Engineer: The target is a bacterial CBS domain-containing protein: MTLINRRHGAASKVKEEGRREENTMITLSEIMTENPFTLGPENSLKQAVELMSQEKIRHIPIVNHEHQLLGLVTLSDVLASRESKLFVITQEREAEFTDSVRLDEIMTRNVAWVDPHAGIKEAALYLQRHKYGCLPVVERGKLVGIVTDSDFIGVAINLLEVMEEREPDSDA

The starting minibinder is: HDSLREYRSVRRDFARALRRRGEHIEETDQQELDGEDAVEAEESRNELIYELLGAVANAIDALEAQ

Predicted starting complex, target first:
Amino acid sequence: MTLINRRHGAASKVKEEGRREENTMITLSEIMTENPFTLGPENSLKQAVELMSQEKIRHIPIVNHEHQLLGLVTLSDVLASRESKLFVITQEREAEFTDSVRLDEIMTRNVAWVDPHAGIKEAALYLQRHKYGCLPVVERGKLVGIVTDSDFIGVAINLLEVMEEREPDSDA
Amino acid sequence: HDSLREYRSVRRDFARALRRRGEHIEETDQQELDGEDAVEAEESRNELIYELLGAVANAIDALEAQ
Repeated sequence: MTLINRRHGAASKVKEEGRREENTMITLSEIMTENPFTLGPENSLKQAVELMSQEKIRHIPIVNHEHQLLGLVTLSDVLASRESKLFVITQEREAEFTDSVRLDEIMTRNVAWVDPHAGIKEAALYLQRHKYGCLPVVERGKLVGIVTDSDFIGVAINLLEVMEEREPDSDA
Repeated sequence: HDSLREYRSVRRDFARALRRRGEHIEETDQQELDGEDAVEAEESRNELIYELLGAVANAIDALEAQ
């Protein structure tokens, strides 16, 4: 199974390397945030900032009326826009500017996304390699969830507990 | 001293990465999103996240190697 929508998945072929065993598999559907907050491409930068602050989120998928993923706006994108030399700012003009900027003007359009059955290890490596803070989860062409770096904190705590319990036999 | 030593090393590095991320959360994830130093705080948060993600992958590899 491939993680990245550009290659689409289906791993070429069912690679048995992921077959391990047992039980395994922690998949993104088990850790993702379901039904995340979203905005549309016609919404304003101001609306994204307000939603991020009100709901304490750092990543907003941008979807169309059919709930298909069009893009992504992140807190880093918002902050970079405010540091841009395009802002000739007083406080008053900052509010007018952010109300006038539409999300389709600043959103990342070629957003990587994953299937809910994708594995957690591959997702972690992909996020790290590409310096992404989240992966939208898409099923049957529609956004169904989002996995963010914060979701990995709970995973990490559980993994550490397992590692403490399953230390290999030192006299093996 | 081979696989056990490597396992313990991976576990130690993983625990350290998780601790550093947790300490940073207490210092920064409660900041206002639009403060003037928010850019630096967000960049610092992101760096620790990427360290933890790598450690998660290493931990999974170590568990699977058993």

Analyst: Nothing here is measured; the structures and the effects on binding are all computed predictions.

Engineer: Binder L52 only grazes target I153 and A156. Tell me whether L52V makes predicted binding better or worse.

Analyst: Neither; it looks about equal, so the start remains the parent sequence. Valine just brushes target F152 and A156, and so marginal a contact probably has little to lose.

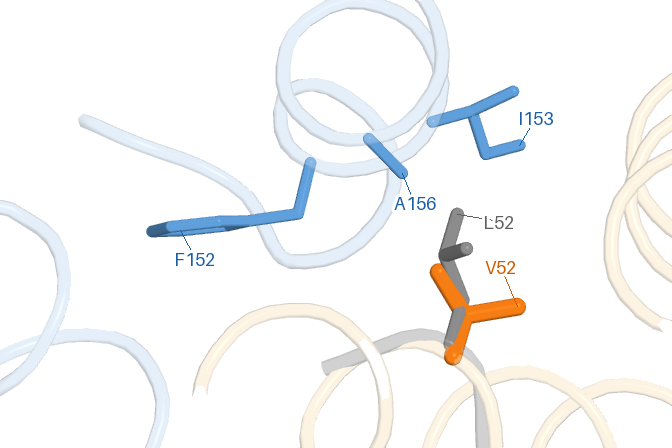
L52V beside target F152, I153 and A156, with the old side chain gray, the new one orange and target residues blue. Each close-up shows one of several predicted models, with close polar atoms joined by dashes; the description keeps to bonds found in a majority of the models.

Engineer: Binder loop residue L33 rests on target S53 and L75. Does L33I give better predicted affinity?

Analyst: No, about equal. Isoleucine loses target S53 but keeps L75, which may be the more useful, hydrophobic contact.

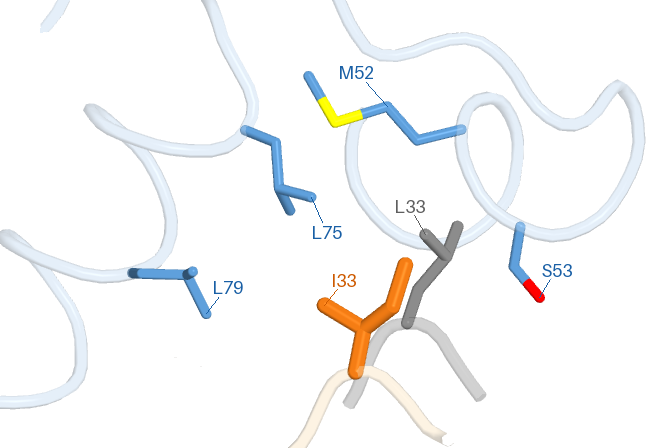
L33I with target M52, S53, L75 and L79.

Engineer: V39, in the binder's second helix, touches target L79 and E83. What does V39L do to predicted affinity?

Analyst: It leaves it about the same. Leucine keeps those contacts and reaches target A80, apparently adding little useful packing.

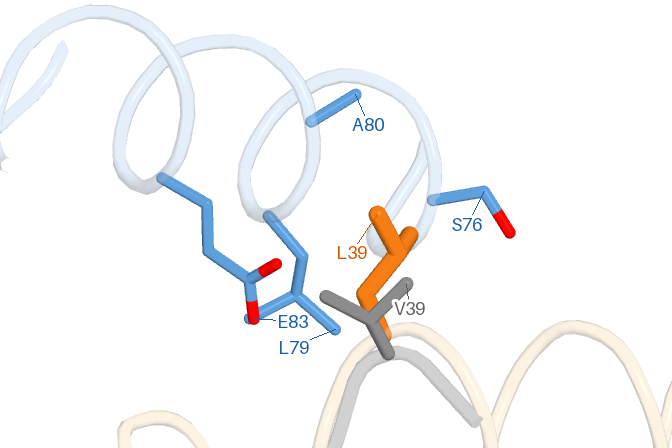
V39L with target S76, L79, A80 and E83.

Engineer: Further along that helix, D61 forms a salt bridge with target K121. True or false: D61G weakens predicted binding.

Analyst: False; it is expected to bind about as well. Glycine gives up the bridge, but binder E64 pairs with target K121, which may compensate.

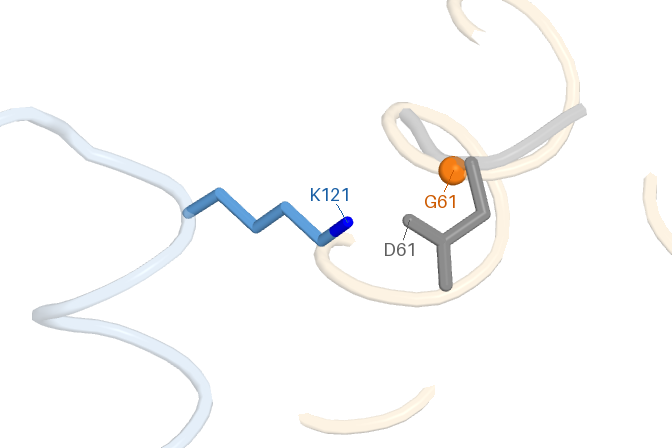
D61G with target K121.

Engineer: The parent sequence still has that D61 bridge, and its E64 skims target R20. Is predicted binding better or worse with D61P+E64V?

Analyst: Neither; about equal. Proline hardly reaches target K121, and valine has no stable partner. With both acids gone, pairing with that lysine seems dispensable.

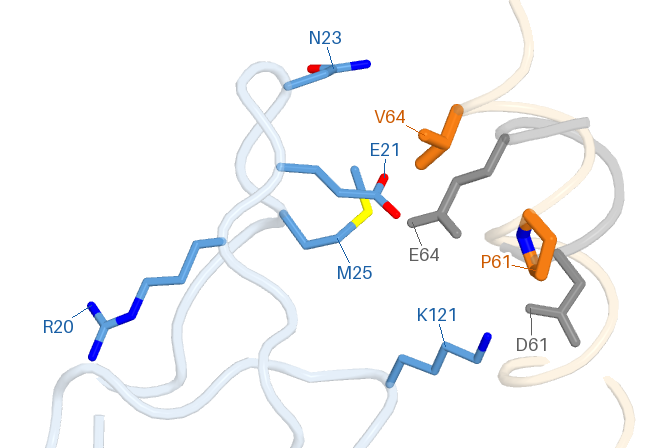
D61P+E64V with target R20, E21, N23, M25 and K121.

Engineer: L53, in the binder's second helix, sits against target A124, L127, Q128 and F152. Does L53F improve predicted affinity?

Analyst: Yes, greatly, and this variant becomes the parent sequence. Phenylalanine keeps those contacts and adds target T148 and D149. The larger ring probably fills this mostly hydrophobic pocket more completely.

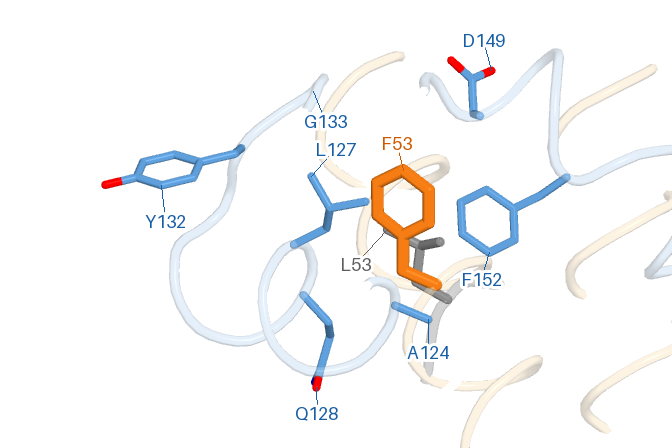
L53F with target A124, L127, Q128, Y132, G133, D149 and F152.

Engineer: Binder loop residue E36 grazes target E83. Binder E42, in the second helix, bridges to target R58 and touches L75, S76 and L79. What does E36P+E42R do to predicted affinity?

Analyst: It reduces it. Proline makes no lasting contact, and arginine keeps only target L79. Putting a positive charge near target R58 in place of a salt bridge is a plausible cause, though neither swap is tested alone.

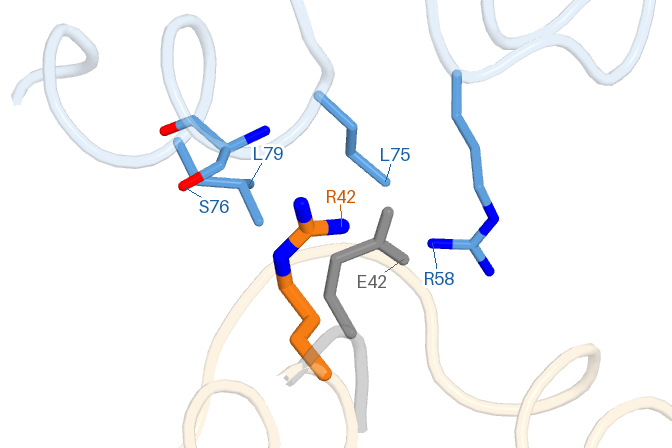
E42R with target R58, L75, S76 and L79.

Engineer: D29, in the binder's first helix, has no stable target contact in the current parent sequence. True or false: D29E weakens predicted binding.

Analyst: False; it is modelled to bind about as well. Glutamate finds no partner either, which likely makes its extra length irrelevant.

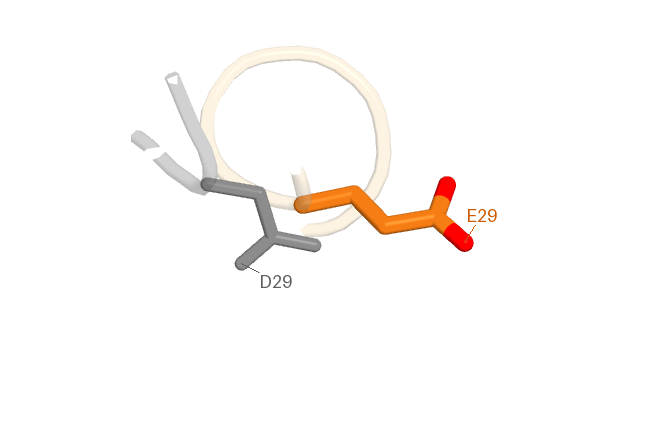
D29E, with the old binder laid onto the new pose and no target residue near enough to draw.

Engineer: R45, in the binder's second helix, lies against target R58 despite their like charges. Tell me whether R45Q helps or hurts predicted binding.

Analyst: It hurts badly. Glutamine scarcely reaches target R58, while binder R21 ends up near that positive charge and loses target S150 and I153. The long arginine may support the local arrangement in a way that outweighs any repulsion.

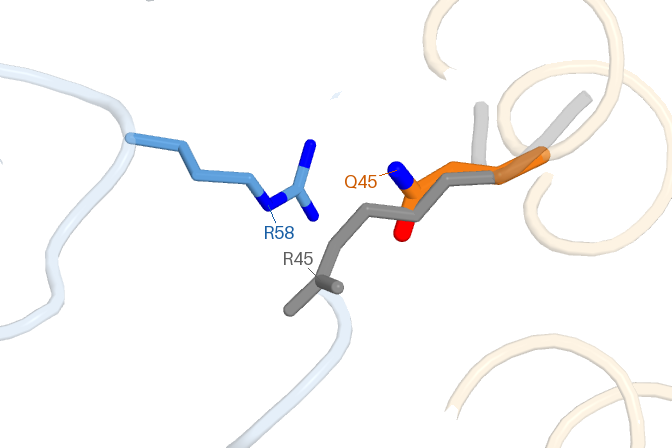
R45Q with target R58.

Engineer: L18, in the binder's first helix, rests on target A156. Does L18Y give better predicted affinity?

Analyst: No, far poorer. Tyrosine meets target I157 and L160 instead, and binder R21 loses its hold on target D149, S150 and I153. The bulky, polar-tipped ring probably cannot fit where leucine does.

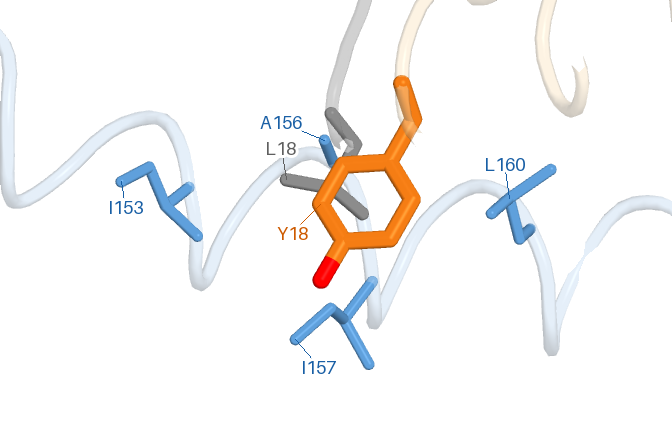
L18Y with target I153, A156, I157 and L160.

Engineer: In the same binder helix, R21 has a salt bridge to target D149, a hydrogen bond to S150 and contact with I153. What does R21L do to predicted affinity?

Analyst: It raises it, and the swap joins L53F in the parent sequence. Leucine keeps only target I153, while binder L52 settles against target I153 and A156. Hydrophobic cover here seems worth more than polar bonds that compete with water.

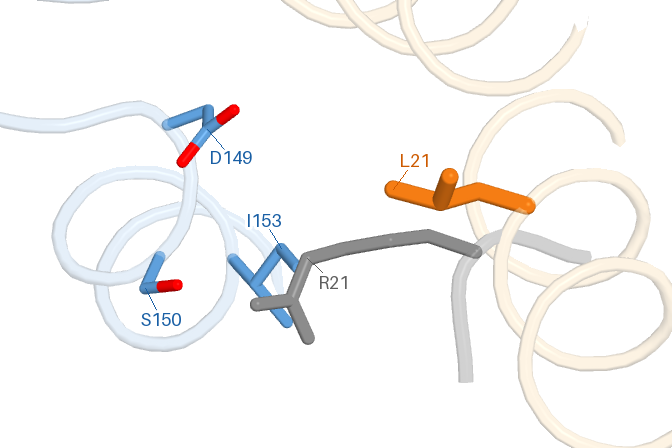
R21L with target D149, S150 and I153.

Engineer: I49, in the binder's second helix, touches target D149 and I153. True or false: I49R is predicted to bind less well than the parent sequence.

Analyst: False; predicted binding is about equal, and the swap is not kept. Arginine bridges to target D149 and touches G133, but leaves I153 and approaches the positive R58. Those gains and costs may cancel.

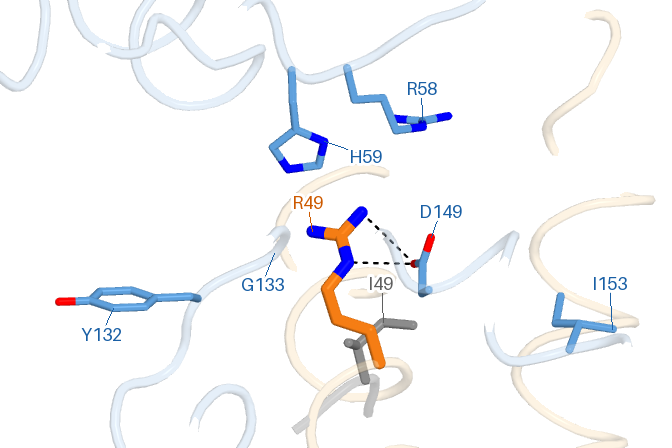
I49R with target R58, H59, Y132, G133, D149 and I153.

Engineer: Binder F53 contacts target A124, L127, Q128, D149 and F152. Is predicted binding better or worse after the reversal F53L?

Analyst: Worse, so phenylalanine stays. Leucine loses target D149, and binder V56 comes off target F152 and A156. Again the pocket appears to prefer the larger side chain.

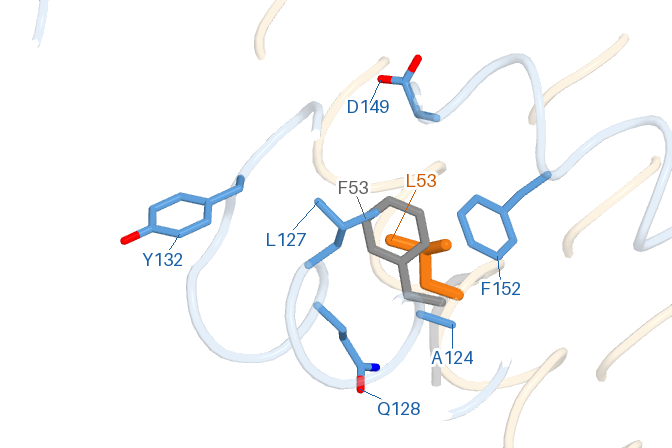
F53L with target A124, L127, Q128, Y132, D149 and F152.

Engineer: E47, in the binder's second helix, forms a salt bridge with target K131. Does E47Q improve predicted affinity?

Analyst: No, it is about equal. Neutral glutamine only brushes that lysine, suggesting the bridge contributes little.

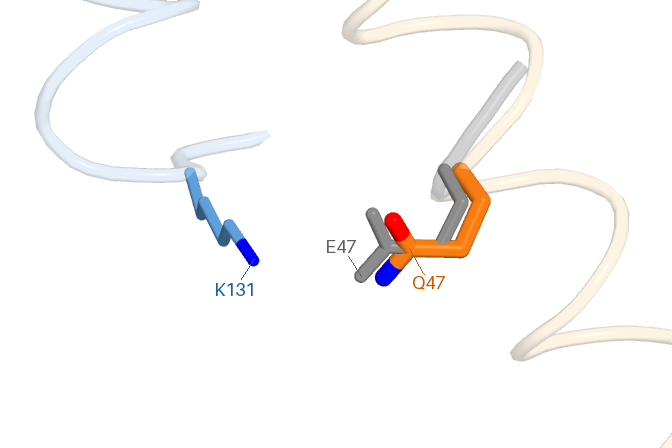
E47Q with target K131.

Engineer: L4, early in the binder's first helix, leans on target P168. What does L4R do to predicted affinity?

Analyst: It leaves it essentially alone. Arginine touches the same proline, its long carbon chain perhaps standing in for leucine.

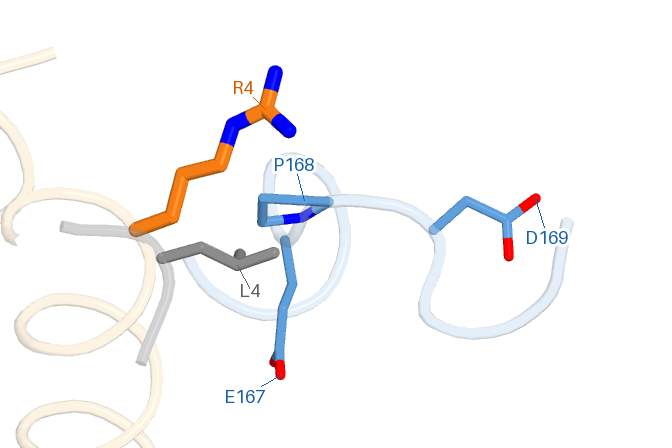
L4R with target E167, P168 and D169.

Engineer: V10, in that same binder helix, lightly touches target M163. True or false: V10L weakens predicted binding.

Analyst: True; it is expected to bind less well. Leucine holds no consistent target contact, and nothing else is gained or lost, so the contacts do not explain the drop.

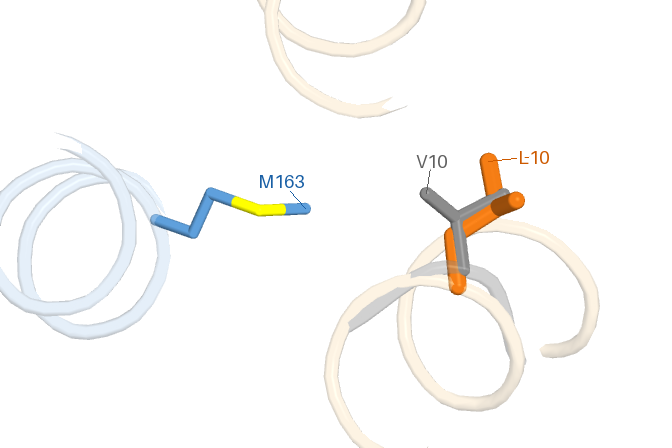
V10L with target M163.

Engineer: Binder F14, in the first helix, lies on target A156, L159, L160 and M163, while binder I49 touches target D149 and I153. Tell me whether F14L+I49S makes predicted binding better or worse.

Analyst: Better, and both swaps are kept. Leucine retains target A156, L159 and L160, and binder V10 now meets target M163. Serine hydrogen-bonds to target D149, while binder L18 gains target I153. A small polar group may suit the aspartate, or leucine may ease the packing; neither swap can be credited alone.

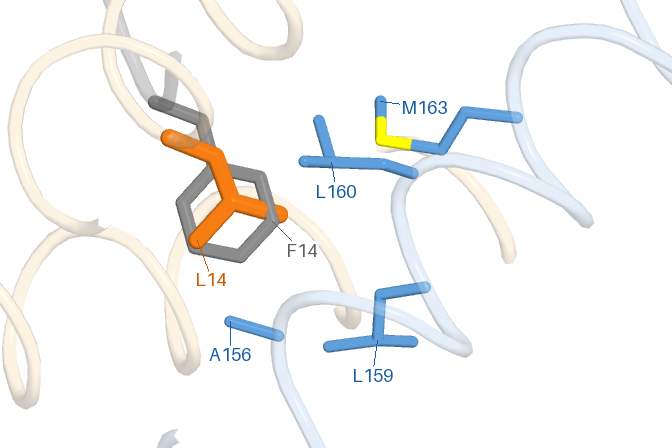
F14L with target A156, L159, L160 and M163.

Engineer: Which variant is best overall?

Analyst: F14L+R21L+I49S+L53F, which has a confidently modelled interface and is predicted to bind far better than the start: HDSLREYRSVRRDLARALRRLGEHIEETDQQELDGEDAVEAEESRNELSYELFGAVANAIDALEAQ

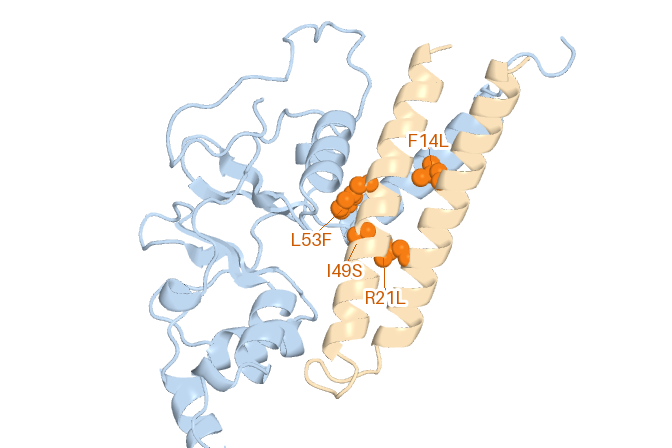
The final complex, with the target pale blue, the binder pale orange and side chains that differ from the start as orange spheres.

Engineer: What does this target want from a binder?

Analyst: The predictions favor well-fitted hydrophobic side chains along the target helix running from F152 to M163. The clearest preference is for phenylalanine at binder position 53, against target A124, L127, Q128 and F152. Leucines suit binder positions 18 and 21, around target I153 and A156. Leucine at binder position 14 is favored together with serine at 49, which faces target D149.

Near target R58, the predictions favor keeping binder R45 and probably the acidic E42. On the binder, they argue against tyrosine at 18, glutamine at 45, leucine at 10 and the E36P+E42R pair. Binder positions 4, 29, 33, 39 and 52 tolerate the swaps tried, and salt bridges to target K121 and K131 appear optional.